# A nanobody and its variants against an Acetobacteraceae kinase

The starting design is a 120-residue nanobody set against a predicted kinase from Acetobacteraceae, possibly a single domain of it.

Target: MSSLFSSNPKSLRIIGDVHGDWHAFKHAVHTNHFIIQLGDLVDYGAESGKVMALMLKVIEEKRGLFLIGNHDRKLGLVLKGHKPRIDNALNETIEQINSHHDKELPEKIIHALEQAPAWIVLKKLIFVHAGFHTRMLTEQPPLNPLAQINPLLSRALYGETSNKLYKSGYPVRKLKWVNHIPEGYTLYCGHDCRSTDGRPWVRKGYAGGTAIFMDTGASKGGHLSWVDITL

Starting design: DVQLVESGGGLVQPGGSLRLSCAASGFFSRILEMGWFRQAPGKEREFIGSIWIFGGYKLYAVSEKGRFTISRDNSKNTLYLQMNSLRPEDTAVYYCAALVQTFNQWTGYWGQGTLVTVSS

Predicted structure:
Amino acid sequence: MSSLFSSNPKSLRIIGDVHGDWHAFKHAVHTNHFIIQLGDLVDYGAESGKVMALMLKVIEEKRGLFLIGNHDRKLGLVLKGHKPRIDNALNETIEQINSHHDKELPEKIIHALEQAPAWIVLKKLIFVHAGFHTRMLTEQPPLNPLAQINPLLSRALYGETSNKLYKSGYPVRKLKWVNHIPEGYTLYCGHDCRSTDGRPWVRKGYAGGTAIFMDTGASKGGHLSWVDITL
Amino acid sequence: DVQLVESGGGLVQPGGSLRLSCAASGFFSRILEMGWFRQAPGKEREFIGSIWIFGGYKLYAVSEKGRFTISRDNSKNTLYLQMNSLRPEDTAVYYCAALVQTFNQWTGYWGQGTLVTVSS
Repeated sequence: MSSLFSSNPKSLRIIGDVHGDWHAFKHAVHTNHFIIQLGDLVDYGAESGKVMALMLKVIEEKRGLFLIGNHDRKLGLVLKGHKPRIDNALNETIEQINSHHDKELPEKIIHALEQAPAWIVLKKLIFVHAGFHTRMLTEQPPLNPLAQINPLLSRALYGETSNKLYKSGYPVRKLKWVNHIPEGYTLYCGHDCRSTDGRPWVRKGYAGGTAIFMDTGASKGGHLSWVDITL
Repeated sequence: DVQLVESGGGLVQPGGSLRLSCAASGFFSRILEMGWFRQAPGKEREFIGSIWIFGGYKLYAVSEKGRFTISRDNSKNTLYLQMNSLRPEDTAVYYCAALVQTFNQWTGYWGQGTLVTVSS
């Protein structure tokens, strides 16, 4: 039996937002690389229940993990009986989960979301759903990301927003946090869809670090994206 | 850095029970997995069971399933081993182990161990 408490995985598959795209996600997890999925597994697509079930299987087999995204967290709150505002996408996700053949799926989802990291640091690599703060390099992520939101968790889930609003009423997103990524670090995130052609968008910051934006519009008119790296 | 401290060991009669604890502390980002091992005198270290923190998935050595239960406090970095129906052959030093995500790499850590003696 090999060591149960060995060092880092040798290679990673980093997967951006999935949003219920079951067929793309099923293909993406067919790999020998350790999977790091960057959050937003659910909403918009037709098969969010199947996507979650597959991600849970990947975790159970110790082949990967996921970062909590804002859509995932909101689902977790609703499943636990909290009453956030529910849009149509979330309502469809709940229906997909409740109609799934595994009657224990909702409870399994809650348990996984209660344990999902809000950020991960590994060898000068940073994984987070939406945005960076230098405190993520020195502070533990919340033990339960479904608990009370705070500024650092909010940065991880939503990134950086301003007083200005889009025409839709949502806050305009800022990318000033990219400038604080230290030299030698590469950050992978989702959330901010800057490309729909399947190619992640890359931005270098003033401190010398690099951010790679992995949301390429799965179930929103674009594609599910992943990159493979060797450690 | 990271410390794992076991407690709850001691002398117990055959058929008795003990609950071991392992507290994790130090400078780290997150614990990924925690588990229990034991080593009897003159024998190799033996896996008992582990919990993959993400999702709470448990794995037990086949021979130990049913008598030993691993659990954790979801609000803390503390692992427990409930041992029931203890036998003299369970006498060993019991070790906690963890796979820890530091702010640089994932690294395994061991505790110092706690002695469990099962005898009349």

All structures and binding effects here are computed, and none is measured. Numbering runs sequentially along each chain rather than following an antibody scheme.

In CDR1, R30 hydrogen-bonds to the backbone of target Q115 and P142, and E33 forms a salt bridge with target K62. In CDR2, W52, F54 and Y57 cover a patch including target I59, E60 and L65. In CDR3, W106 lies among target N8, P9, F34, L65 and L122. Binder F37, F47, A97 and L99 gather around target L4 and F5. This design is the first incumbent, the one mutated until a better one replaces it.

## Y57→Q

What happens to binding when the binder carries Y57→Q?

It is predicted to deteriorate sharply. The CDR2 tyrosine rests against target I59 and E60, and the glutamine design has no reliable placement. The ring's broad surface may matter while the rest of this loop is unchanged.

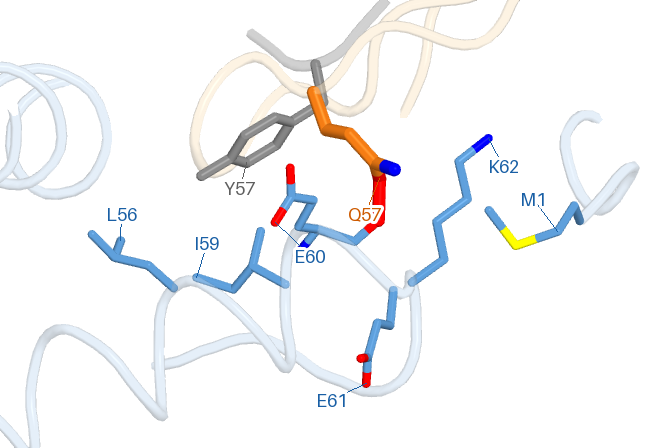
Y57→Q near target I59 and E60, with the old side chain gray, the new one orange and target residues blue. The close-ups each come from a single predicted structure, whose polar contacts are dashed; the description keeps to bonds found in a majority of the models.

## S29→R + G55→D + N104→S

How is binding affected by S29→R + G55→D + N104→S?

Very negatively, in the prediction. Binder S29 grazes target Q140 and P141, G55 grazes target A112 and Q115, and N104 shares a backbone hydrogen bond with target K123. The new charges may suit these margins poorly, but no dependable complex emerges, and no single mutation can be blamed.

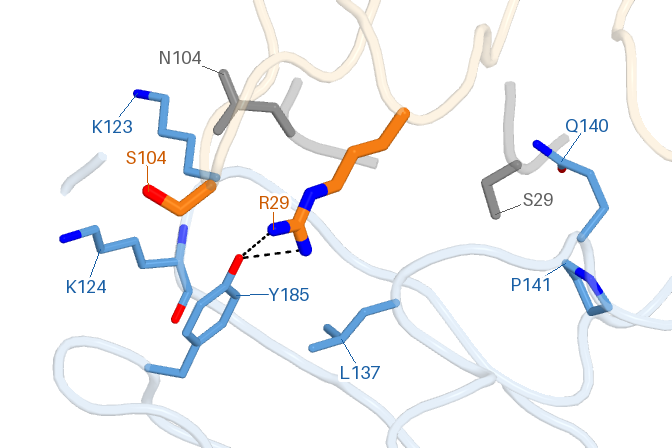
N104→S and S29→R, with target K123, Q140 and P141.

## F28→N + E33→Y + N104→Y

True or false: F28→N + E33→Y + N104→Y makes a weaker binder?

True, it is expected to be far weaker, with no settled position on the target. Beforehand, binder F28 skims target Q140, N104 bonds to target K123, and E33 meets target F5 and K62. Tyrosine cannot replace the salt bridge to K62, a plausible cause that this design does not isolate.

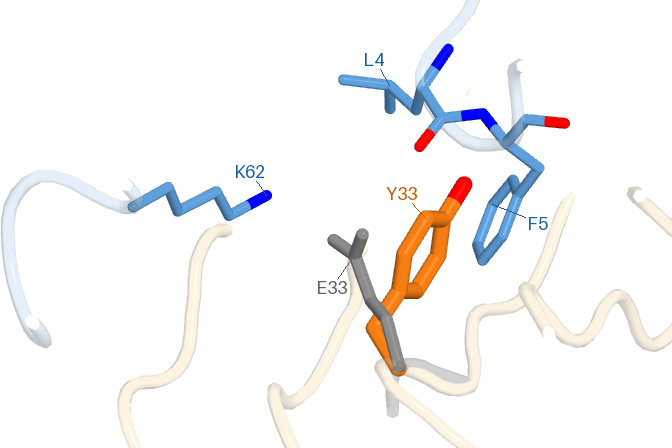
E33→Y laid onto the earlier pose, beside target L4, F5 and K62.

## R30→L

How would you characterise the outcome of R30→L?

Predicted binding is impaired. The CDR1 leucine keeps contact with target P117 and adds I120 and P141, but cannot make arginine's hydrogen bonds. Contacts also form elsewhere, while binder E33 leaves target F5 and W106 leaves target L122. With this mutation alone, the losses seem to outweigh the gains.

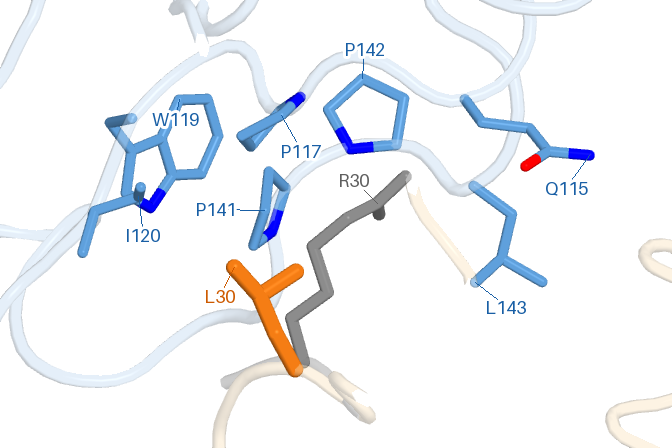
R30→L among target Q115, P117, I120 and P142.

## W106→Y

Will the target be bound less tightly after W106→Y?

Yes, much less tightly, as modelled. The CDR3 tryptophan spans a largely nonpolar patch including target P9, F34 and L65. A smaller ring may cover it too poorly to hold this arrangement, although the new complex is too uncertain to tell.

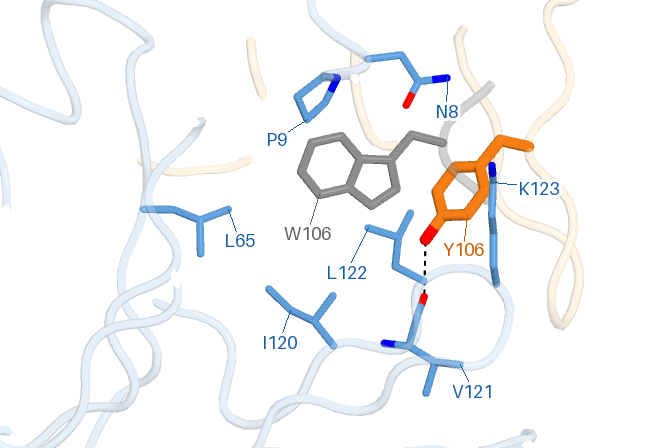
W106→Y with target N8, P9, L65 and L122.

## F54→G + G55→K + Y57→F

Up, down or flat: where does F54→G + G55→K + Y57→F take binding?

Far down, by prediction, and no convincing fit is found. Binder F54 originally lies on target L65, Q115 and P117, with G55 near target A112 and Y57 on target I59 and E60. Removing a ring and a hydroxyl while adding a charge and relocating a glycine may reshape CDR2.

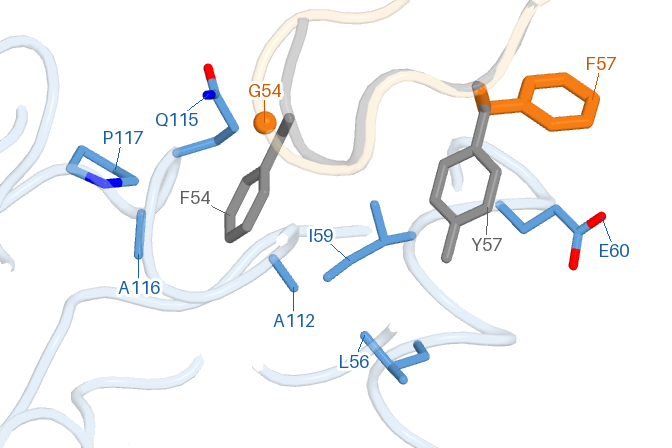
F54→G and Y57→F laid onto the earlier pose, with target I59, E60, Q115 and P117.

## S29→R + G35→F + F103→D

What becomes of binding with S29→R + G35→F + F103→D?

It is computed to deteriorate greatly, leaving the binder's placement unresolved. Small binder residues S29 and G35, which brush target Q140 and F5 respectively, become bulky, while F103, against target L137, becomes charged. Crowding or lost hydrophobic contact could be responsible. The starting design remains the incumbent.

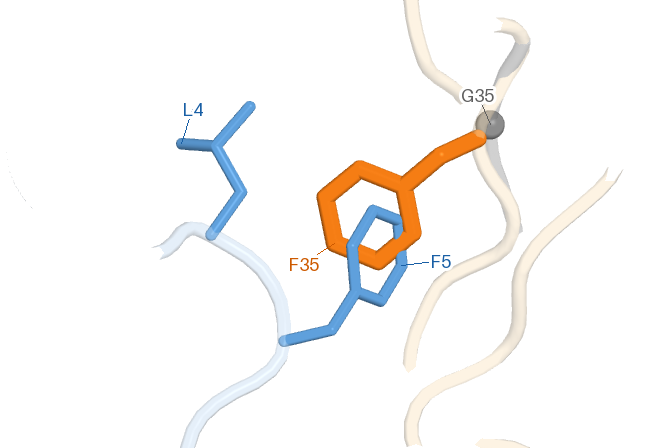
G35→F laid onto the earlier pose, near target L4 and F5.

## R30→L + F54→P + Y57→Q

How does binding respond to R30→L + F54→P + Y57→Q?

Positively, in the prediction, and all three mutations carry forward in the new incumbent. Binder L30 trades arginine's hydrogen bonds for contact with target I120 alongside P117. P54 retains only target L65, and Q57 only target E60. Elsewhere, binder F28, F37 and W106 gain target Q140, L4 and S7 respectively, though W106 loses target L122.

R30→L and Y57→Q each do harm alone, so their effects depend on context. Proline may stiffen CDR2 into a shape that suits them, but it is never tested separately.

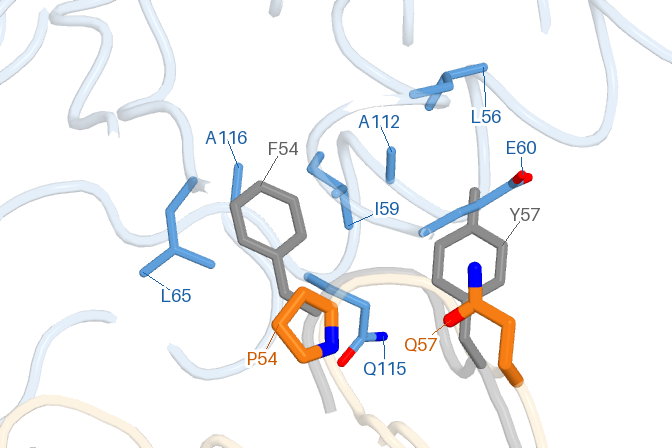
F54→P and Y57→Q beside target I59, E60 and L65.

## W52→R

Is it true or false that W52→R weakens binding?

True, predicted binding becomes much weaker, and no trustworthy arrangement appears. The CDR2 tryptophan hydrogen-bonds to the backbone of target I59 and leans on K62. Arginine removes the ring and brings positive charge near that lysine, probably a poor match.

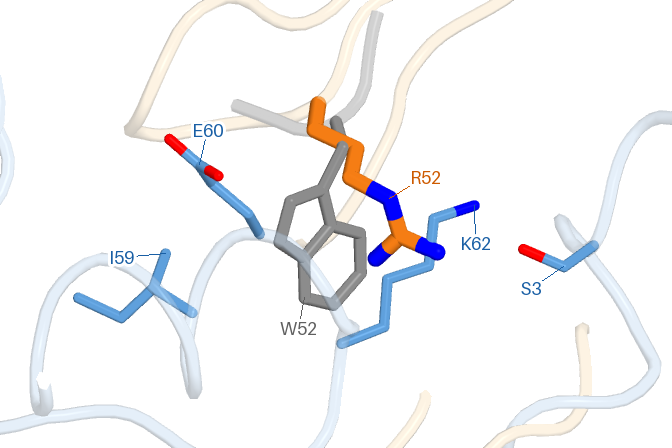
W52→R laid onto the earlier pose, with target I59, E60 and K62.

## M34→F

What is the binding outcome of M34→F?

Modelled binding improves, and the mutation joins the incumbent. Either side chain at this CDR1 position only grazes target L4. Binder F103 gains target E139, while L30 loses target I120. These contacts do not clearly explain the improvement, which might come from support within the nanobody.

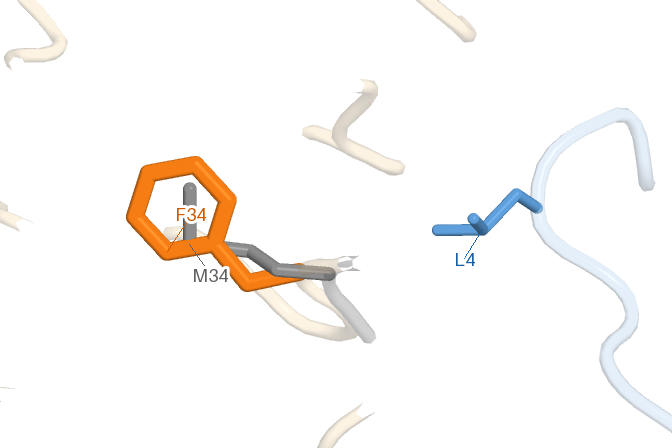
M34→F with target L4.

## T102→L

Will T102→L loosen the hold on the target?

Yes, it is expected to loosen greatly, with no well-defined complex. The CDR3 threonine hardly reaches target V121, so contacts offer little explanation. A small polar residue may help shape the loop.

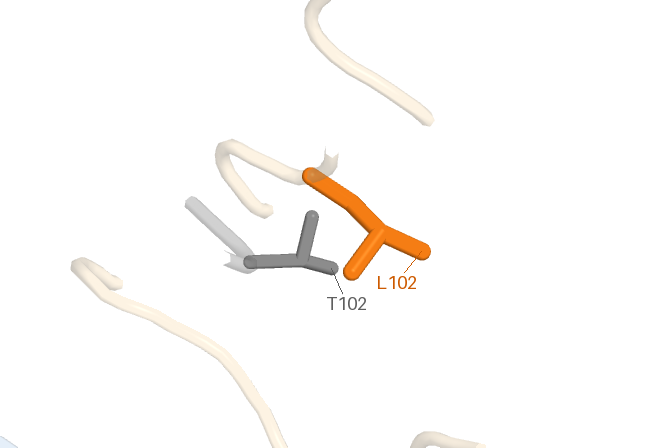
T102→L, with no target residue close enough to draw.

## Q101→L + N104→L + W106→R

Does binding go up, go down or stay flat with Q101→L + N104→L + W106→R?

It stays about flat in the prediction, and the incumbent stands. Binder L101 exchanges a hydrogen bond to target V121 for contact with P9 and L122. L104 loses the backbone bond to target K123, and R106 gives up tryptophan's hold on target S7, N8, P9 and F34. The binder shifts: its F103 disengages, while its F27, S29 and F37 gain contacts that may compensate.

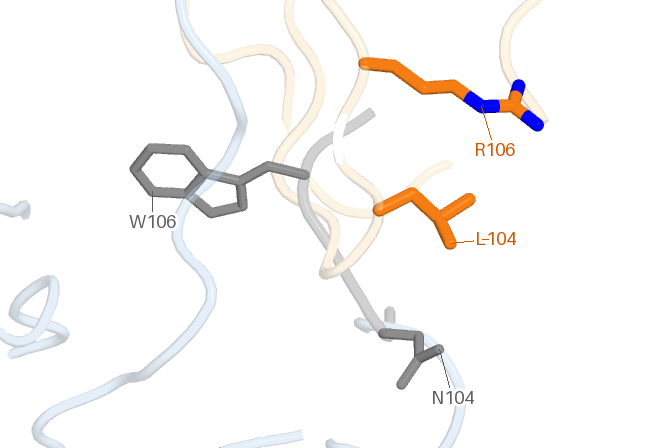
W106→R and N104→L, with the old binder laid onto the new pose and no target residue close enough to draw.

## L99→T

What happens to binding with L99→T?

It is predicted to deteriorate. The CDR3 leucine sits against target L4 in the incumbent, whereas threonine scarcely reaches target F5 and S6. Binder F37 and A97 pick up target F5, but E33 and F47 lose target S3 and S2. The shorter, more polar side chain probably covers this hydrophobic spot less well.

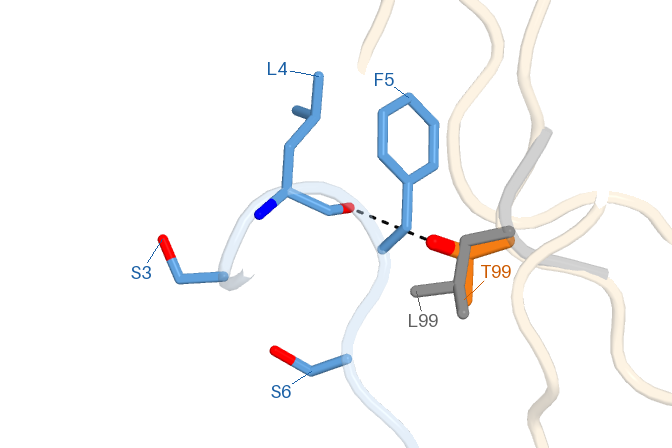
L99→T beside target L4, F5 and S6.

## Q101→L

How is binding affected by Q101→L alone?

Positively, as computed, making this design the incumbent. In CDR3, glutamine's hydrogen bond to the backbone of target V121 gives way to leucine's contact with target L122. Binder S29 now bonds to that backbone and joins L30 against target I120. Nonpolar packing and the replacement bond seem to outweigh binder F103 losing target T138 and E139, and N104 losing target K123.

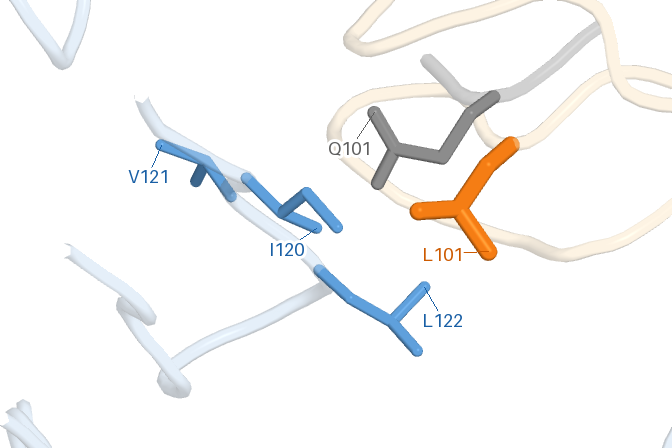
Q101→L with target I120, V121 and L122.

## What the target asks of a binder

The best design carries R30→L + M34→F + F54→P + Y57→Q + Q101→L. It is predicted to bind far better than the start, and its interface is modelled with confidence.

Final design: DVQLVESGGGLVQPGGSLRLSCAASGFFSLILEFGWFRQAPGKEREFIGSIWIPGGQKLYAVSEKGRFTISRDNSKNTLYLQMNSLRPEDTAVYYCAALVLTFNQWTGYWGQGTLVTVSS

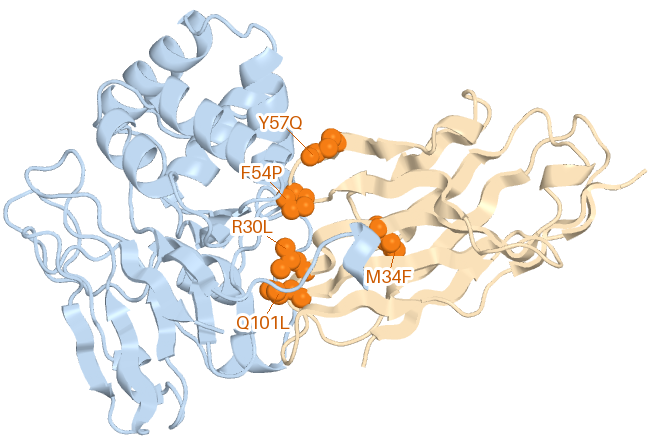
The final complex, with the target pale blue, the binder pale orange and side chains that differ from the start as orange spheres.

The predictions favor nonpolar side chains along target P117 to L122, supplied by binder L30, L101 and F103, the last also reaching target L137. Binder F37 and A97 cover target L4 and F5, and W106 covers target N8, P9 and F34. Polar anchors complete the interface: acidic binder E33 pairs with target K62, while aromatic W52 and small S29 hydrogen-bond to the target's backbone.

In the binder, they also favor phenylalanine at 34, leucine at 99 and threonine at 102, with L30, P54 and Q57 kept as a set. They disfavor arginine at 52, tyrosine at 106, and R30→L or Y57→Q alone. Lightly contacting positions deserve caution too, since changing one can move predicted binding in either direction.